The target is a bacterial SnoaL-like domain-containing protein.

Target sequence: MTIRLPDAIAAYFAADKNGDEQALCECFTQDAVVVDEGNTYTGKSAIRNWMAHASKQYSYTVEPFAISDVGGRTVVTSHLVGDFPGSPLNLRYAFVLRKGKIAELEIAP

Starting nanobody, numbered sequentially along the chain: QLQLVESGGGLVQAGGSMRLSCAASRNIGRVAVGWHRQAPGKQRELVAKIVLGVKTYADSVKGRFTISRDNTKNTVYLQMNSLKVEDTAVYYCAAKISKDGPPYWGQGTQVTVSS

Structure prediction before any mutation:
């Protein structure tokens, strides 16, 4: 089932699905921060490197299925199915949007 | 090729704490990682694992052990608190690069808990 997402967030998931690193990077503000697995990546250069490495570990699909607004963060819960040990699982993507772009993203259970 | 080296084991009294480290030879971000242990005469058992940030623990260690990772140091940790004599084992770090491939194992580090 396709849920309705803010444009910037929909663009993020679309670019990620297509493996389009340029489009994915353009979803972020210049000094954006990504937190993944408790590790912090600041700025477009670090985020681009993070994206490149993360996409090489496993082959999986990401299906957003729930969205909520918690304290100024847009939290999208997604279902992941793939070739990682323990598939399937759900992850929460917590976005902070600024001027139509992603200023902060945290990916966690 | 991935090499894993455990450290931090040794002798500790029951009720004590110990932190194990596993140094990886390259970037292991998003790689499924874990700790296993094997007591003398027993099968190797899972202690804790991280898969895409999701942490899973054996029931026998829940609330006492914490797995974590620092990808800037290519290191996986196991914080062991409230240690019991039955926690005595060789602890092995493991990583799985792909679903269908074999896991990579470290050589192990001995943890001995005395009463």
């Amino acid at each position: 089932m396709t849920i309705r997402l803010p444009d910037a967030i929909a663009a993020y998931f679309a670019a990620d699905k297509n493996g389009d690193e340029q489009a994915l990077c353009e979803c972020f503000t210049q000094d954006a921060v990504v937190v993944d697995e408790g590790n912090t990546y600041t700025g477009k250069s670090a985020i681009r490197n993070w994206m490149a490495h993360a996409s090489k570990q496993y082959s999986y699909t990401v299906e957003p299925f729930a969205i909520s607004d918690v304290g100024g963060r847009t939290v999208v819960t997604s279902h992941l199915v793939g070739d990682f040990p323990g598939s399937p699982l759900n992850l929460r993507y917590a976005f902070v949007l600024r001027k139509g772009k992603i200023a902060e993203l945290e990916i966690a259970p | 090729q991935l090499q894993l080296v455990e450290s931090g084991g040794g002798l500790v009294q029951a009720g004590g704490s110990m932190r194990l480290s596993c140094a990886a030879s390259r970037n292991i971000g998003r790689v499924a990682v874990g700790w296993h242990r094997q007591a003398p005469g027993k099968q190797r058992e899972l202690v804790a694992k991280i898969v895409l940030g999701v942490k899973t623990y054996a029931d026998s260690v829940k609330g006492r052990f914490t797995i974590s990772r620092d990808n800037t140091k290519n290191t996986v940790y196991l914080q062991m608190n409230s240690l019991k004599v039955e926690d005595t084992a060789v602890y092995y770090c493991a990583a799985k690069i792909s679903k269908d491939g074999p896991p990579y194992w470290g050589q192990g580090t001995q943890v001995t808990v005395s009463s």

None of these binders was made or tested, so all structures and binding effects are computed predictions.

The first mutant carried V51L and V54Y in the binder's CDR2 loop. V51 had grazed target F84, P85 and L89, and V54 had rested against target P109. Note that the pair was expected to weaken the complex, so the starting design was kept. The mutant could not be placed reliably on the target. Both side chains grew, so crowding was a possible cause, but neither replacement could be singled out.

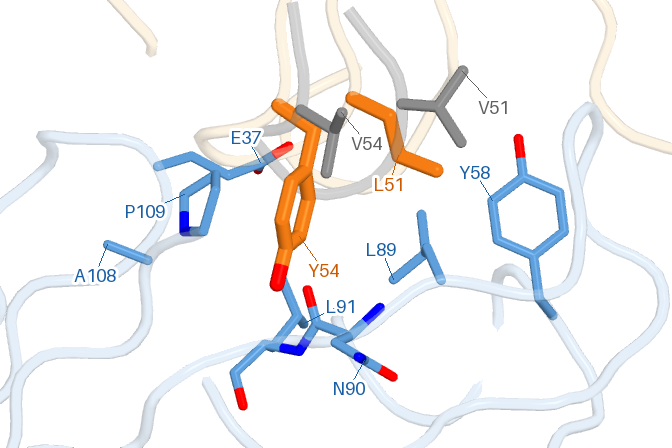
V51L and V54Y on the earlier design's pose, with old side chains gray, new ones orange, and target residues, including Y58, L89 and P109, blue. These views use one predicted model apiece and draw its polar contacts as dashes; the text goes by what most predictions agree on, which may be fewer bonds.

The next mutant combined N27S in CDR1 with G53P in CDR2. N27 had lain against target H53, while the binder's G53 had brushed target E37 and P109. The predicted direction for binding was steeply downward. No dependable structure emerged. Serine may have been too short to cover the histidine, or proline may have forbidden a backbone shape that glycine allowed.

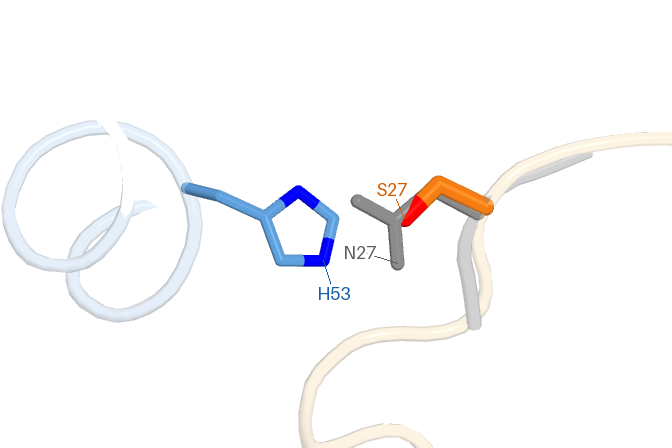
N27S beside target H53, overlaid on the earlier pose.

G29Q and R30V changed neighbors in CDR1. G29 had made a backbone hydrogen bond to target H53. R30 had formed a salt bridge with target D36, a backbone hydrogen bond to E37 and a hydrogen bond to Y60, while leaning on A54 and Q57. In this binder, the replacements greatly reduced predicted binding. The new contacts were uncertain, but valine has neither the charge nor the reach of arginine. Loss of that polar network was a likely cause, though removing the glycine may also have mattered.

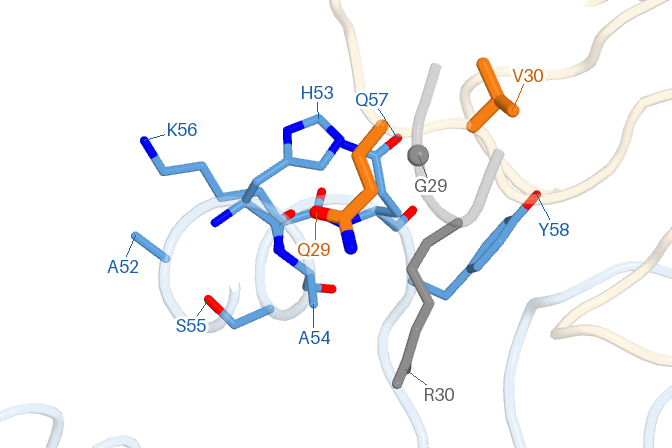
G29Q and R30V on the earlier pose, near target H53, A54 and Q57.

Another mutant paired I28P in CDR1 with G53M. I28 had made only slight contact with target H53, as had G53 with target E37 and P109. These replacements were expected to weaken the complex severely, and its geometry was left unresolved. Even a residue with little contact can shape a loop, so the cost may have come from proline's rigidity or from fitting methionine where there had been no side chain.

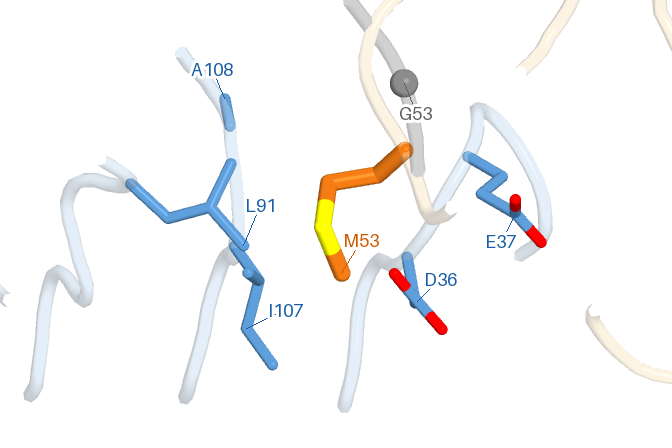
G53M with target D36, E37, L91 and I107.

L52I and V54L exchanged similar hydrophobic residues in CDR2, where L52 had sat against target F84 and V54 against P109. For modelled binding, the direction was sharply downward. There was no trustworthy pose to explain why. Both replacements moved a side-chain branch point, which suggested that shape mattered here as well as hydrophobicity.

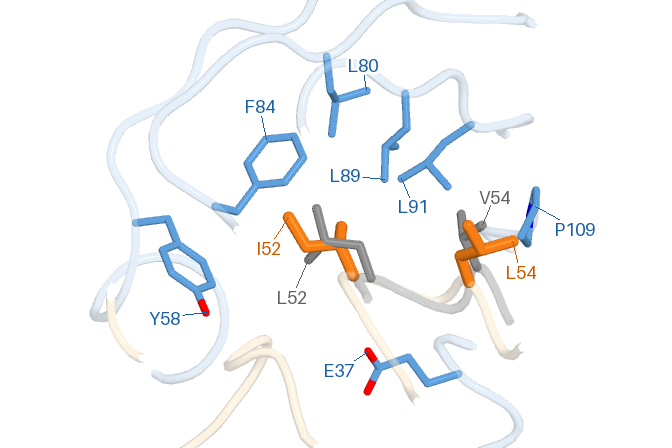
L52I and V54L with target F84, L89, L91 and P109.

V51I was then tried with I97L in CDR3. V51 had only skimmed target F84, P85 and L89, and I97 had skimmed Q57 and Y58. In this binder, the pair boosted predicted binding, and both replacements entered the best design so far. I51 now pressed against target Y58 and F84, whereas L97 kept the same faint contacts. Isoleucine's extra carbon plausibly filled space beside the aromatic rings, although a contribution from L97 could not be excluded.

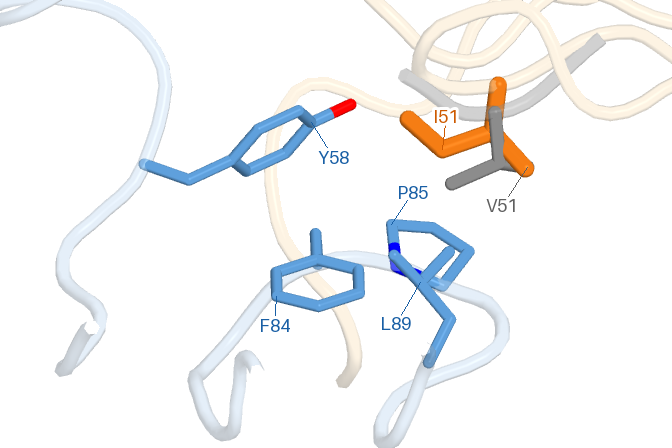
V51I among target Y58, F84, P85 and L89.

On that background came I51L and G53Y. I51 had been seated against target Y58 and F84, with G53 at the fringe of E37 and P109. The mutant was expected to form a much weaker complex, and it had no reliable placement. Proline, methionine and tyrosine at binder position 53 had now all accompanied large losses. This suggested a need for glycine's small size or flexibility, though each had come with another replacement.

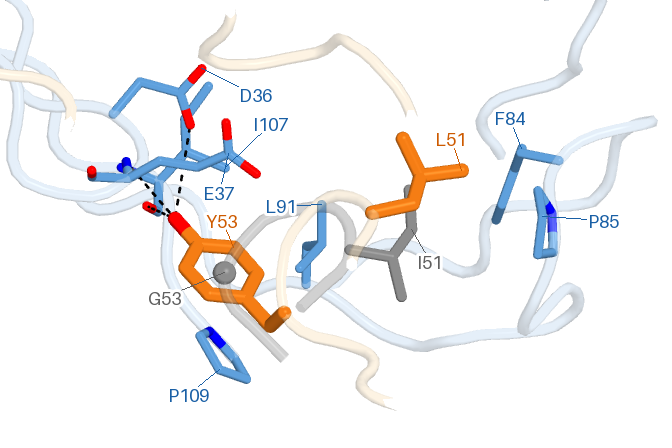
I51L and G53Y with target D36, E37, F84 and P109.

V54M and L97Y enlarged the residue touching target P109 and the one grazing Q57 and Y58. In summary, predicted binding moved far downward. With the bound arrangement uncertain, contacts offered no explanation. Either the long methionine or the bulky tyrosine might have been hard to accommodate.

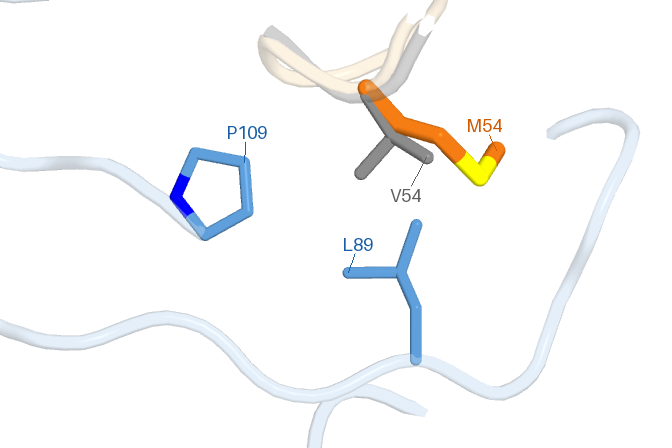
V54M on the earlier pose, beside target L89 and P109.

The following mutant carried I51F and L97Q. I51 had contacted target Y58 and F84, and L97 had lightly met Q57 and Y58. In this binder, the pair cut predicted binding heavily, leaving no credible pose. A rigid phenyl ring may have overfilled the space that suited isoleucine, but its effect could not be separated here from that of the polar glutamine.

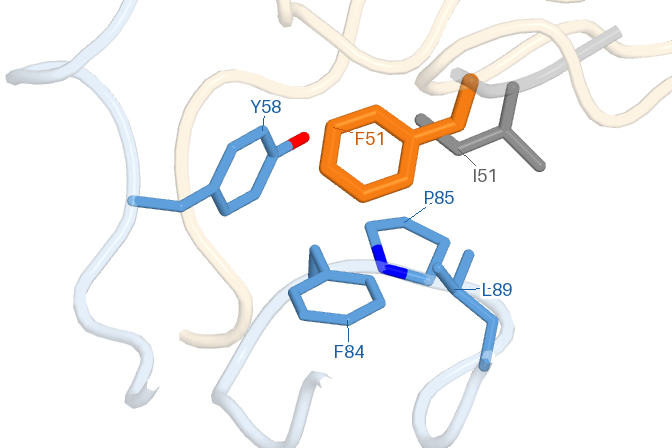
I51F among target Y58, F84, P85 and L89.

V54L was next made alone, lengthening the side chain that lay against target P109. Note that this one replacement was expected to weaken the complex greatly. Its contacts could not be established. Leucine was evidently unfavorable in this particular sequence, which might also have accounted for the earlier result with L52I.

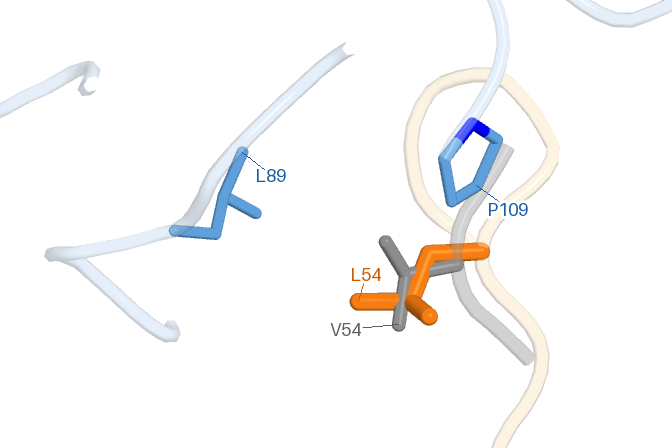
V54L near target L89 and P109, overlaid on the earlier pose.

I51L returned alongside K99P in CDR3. I51 had leaned on target Y58 and F84. K99 had lain against target D83 and F84, with a hydrogen bond joining its backbone to that of D83. The predicted direction was strongly downward, and no clear binding mode emerged. Proline lacks an amide hydrogen and restricts the backbone, so it may have disrupted that pairing. I51L, present in earlier losses, was also suspect.

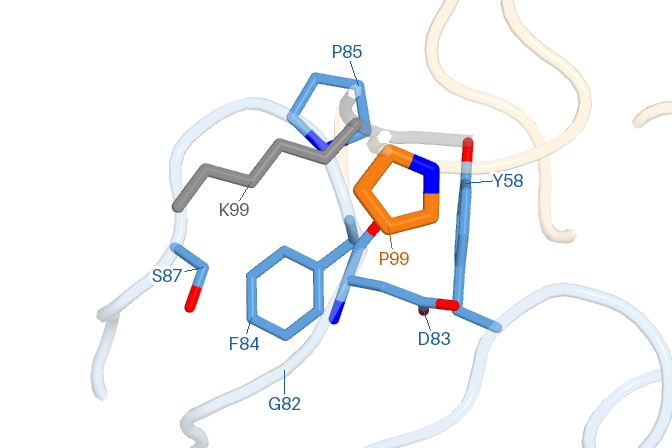
K99P on the earlier pose, near target D83, F84 and P85.

V54L was then combined with K96E, a charge reversal in CDR3. V54 had touched target P109, while K96 had rested on P85 and made a backbone hydrogen bond to Y58. In this binder, the pair raised predicted binding, and both were carried into the best design so far.

L54 still met P109, and E96 kept the lysine's contacts, so the contacts did not explain the gain. Because V54L alone had fared so poorly on the same background, K96E made the difference between those mutants, perhaps through altered electrostatics or loop stability. Whether leucine added anything once glutamate was present remained unknown. The comparison showed how much the verdict on a replacement can depend on the rest of the sequence.

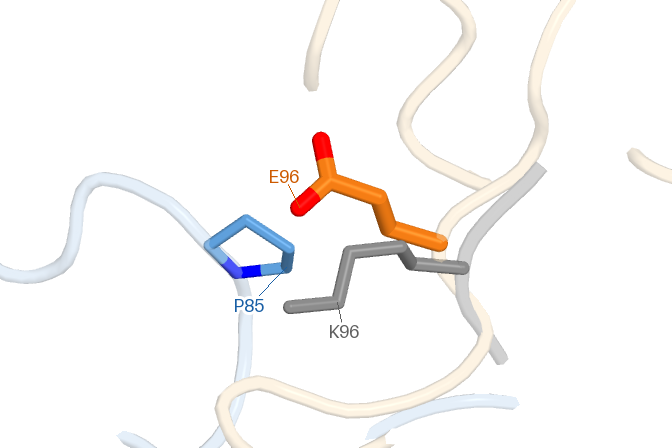
K96E beside target P85.

L52F changed a CDR2 residue that by now lay against target F84, L89 and L91. It was expected to strengthen the complex, and this mutant became the best design so far. F52 retained those partners and also reached target Y60 and L80, while the binder's I51 gained contact with P85. The broader aromatic side chain probably filled this hydrophobic patch more completely than leucine had.

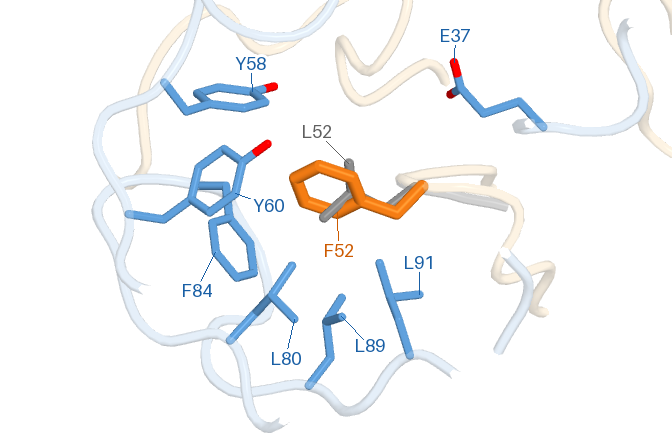
L52F among target Y60, L80, F84, L89 and L91.

V31I added a carbon to a CDR1 residue resting on target Q57. Predicted binding moved in no clear direction, and valine was kept. I31 touched target S55 as well as Q57. A little more hydrocarbon against polar residues presumably offered little benefit.

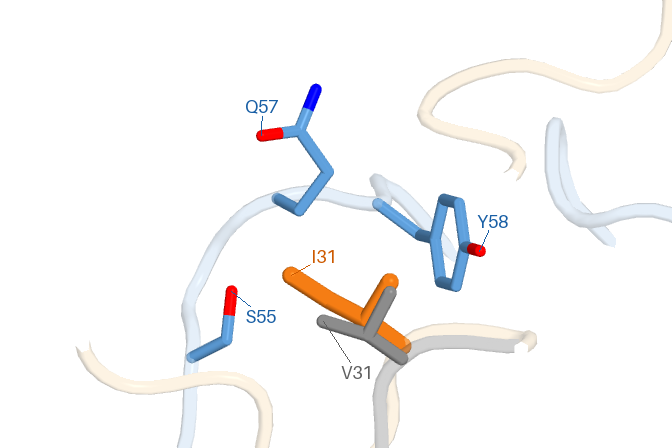
V31I with target S55, Q57 and Y58.

I51F was next paired with L97E. At this stage I51 sat against target F84 and P85, and L97 both touched Q57 and made a backbone hydrogen bond to it. In this binder, the pair reduced predicted binding drastically. The mutant's position on the target was uncertain. Introducing a charge may have been costly, but the phenylalanine shared with an earlier loss was another candidate.

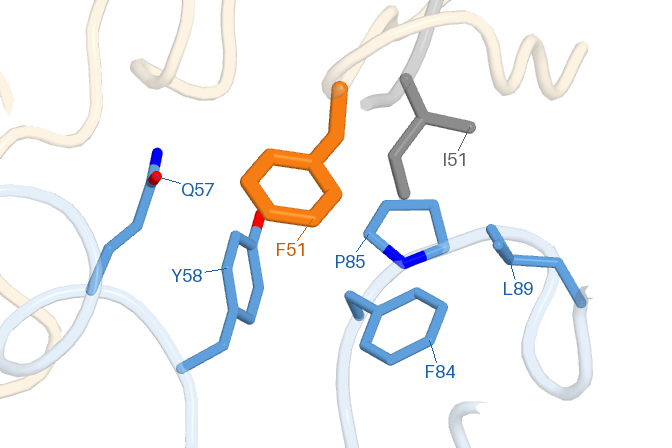
I51F with target Q57, Y58, F84 and P85.

K49F and I51M both fell in CDR2. K49 had scarcely reached target P85, whereas I51 had nestled against F84 and P85. Together they were expected to weaken the complex substantially, and no new contacts could be trusted. Flexible methionine may have fitted less snugly than isoleucine, or exchanging lysine for an aromatic ring may have disturbed the loop's surroundings.

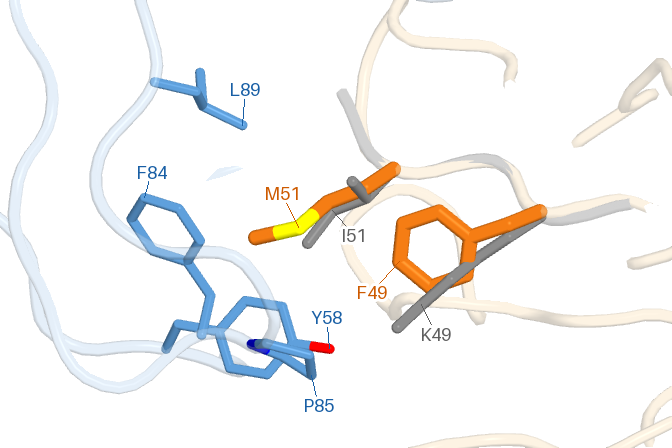
K49F and I51M on the earlier pose, near target Y58, F84 and P85.

I51F was also made by itself, replacing the isoleucine against target F84 and P85. The computed direction for binding was steeply downward. Although no reliable structure resulted, this mutant showed that phenylalanine alone sufficed for a large loss. The ring favored at binder position 52 was probably too large or the wrong shape just one residue away.

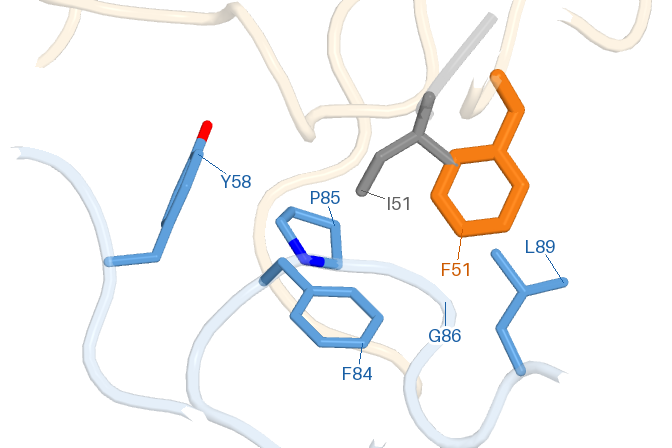
I51F beside target Y58, F84, P85, G86 and L89.

S98I altered a CDR3 residue in glancing contact with target Y58, D83 and P85. In this binder, it did not appreciably alter predicted binding, so serine stayed. I98 remained just as peripheral, although the binder's K99 gained contact with target P85. The added hydrophobic surface probably stayed too exposed to help.

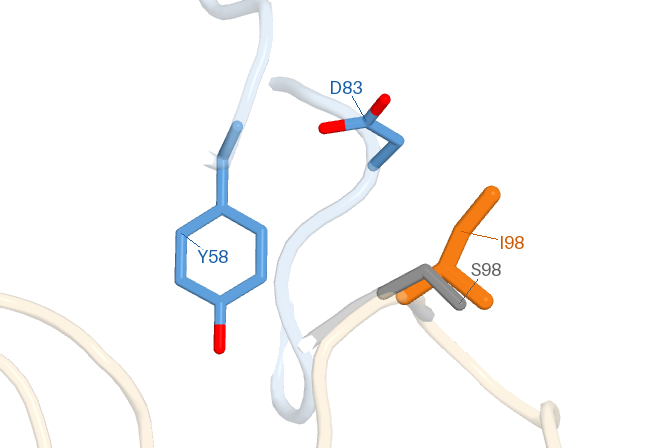
S98I near target Y58 and D83.

L54F and S98D changed the leucine lying on target P109 and the serine bordering Y58, D83 and P85. The pair was expected to weaken the complex greatly, and it yielded no dependable pose. Phenylalanine may have been too bulky, as tyrosine may have been at that position, or the new aspartate may have been repelled by target D83.

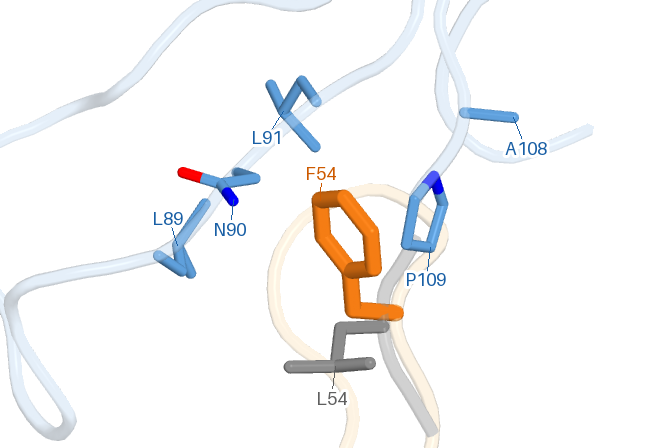
L54F on the earlier pose, near target L89, L91 and P109.

The best design overall carried V51I, L52F, V54L, K96E and I97L. It was predicted to bind far better than the start, and its interface was modelled with confidence.

Final sequence: QLQLVESGGGLVQAGGSMRLSCAASRNIGRVAVGWHRQAPGKQRELVAKIIFGLKTYADSVKGRFTISRDNTKNTVYLQMNSLKVEDTAVYYCAAELSKDGPPYWGQGTQVTVSS

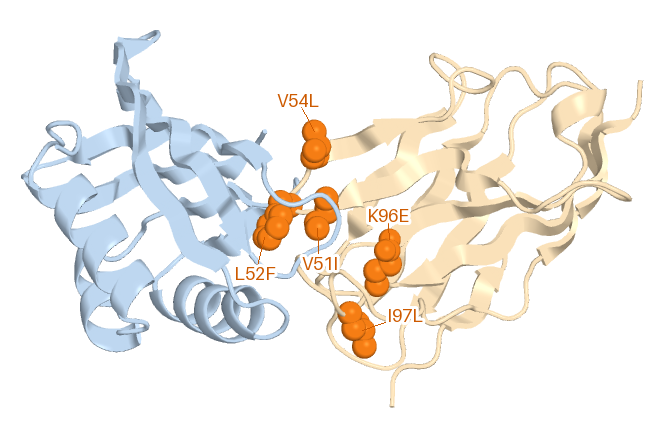
The whole final complex, with the target pale blue, the binder pale orange and the side chains that differ from the start as orange spheres.

Taken together, the predictions favored a closely fitted hydrophobic CDR2. Binder position 52 did best with phenylalanine against target Y60, L80, F84, L89 and L91, and position 51 with isoleucine against F84 and P85. Glycine remained the safest choice at 53. Position 54, over target P109, suited a modest aliphatic residue, with leucine favored only in the company of glutamate at 96.

Around that center, the favored design kept a polar network. Binder R30 supplied a long, positive side chain for target D36 and also bonded to E37 and Y60, while framework R69 and N71 engaged target E37 and N39. Backbone hydrogen bonds linked binder A32 and E96 to target Y58, L97 to Q57, and K99 to D83.

The predictions argued most directly against phenylalanine at binder position 51 and against L54 with lysine at 96. On the weaker evidence of paired replacements, they also discouraged losing R30 or G53, putting proline into the contacting loops, placing aromatic residues at 54, and making 97 polar or bulky. Extra hydrophobic bulk at 31 or 98 brought no predicted gain.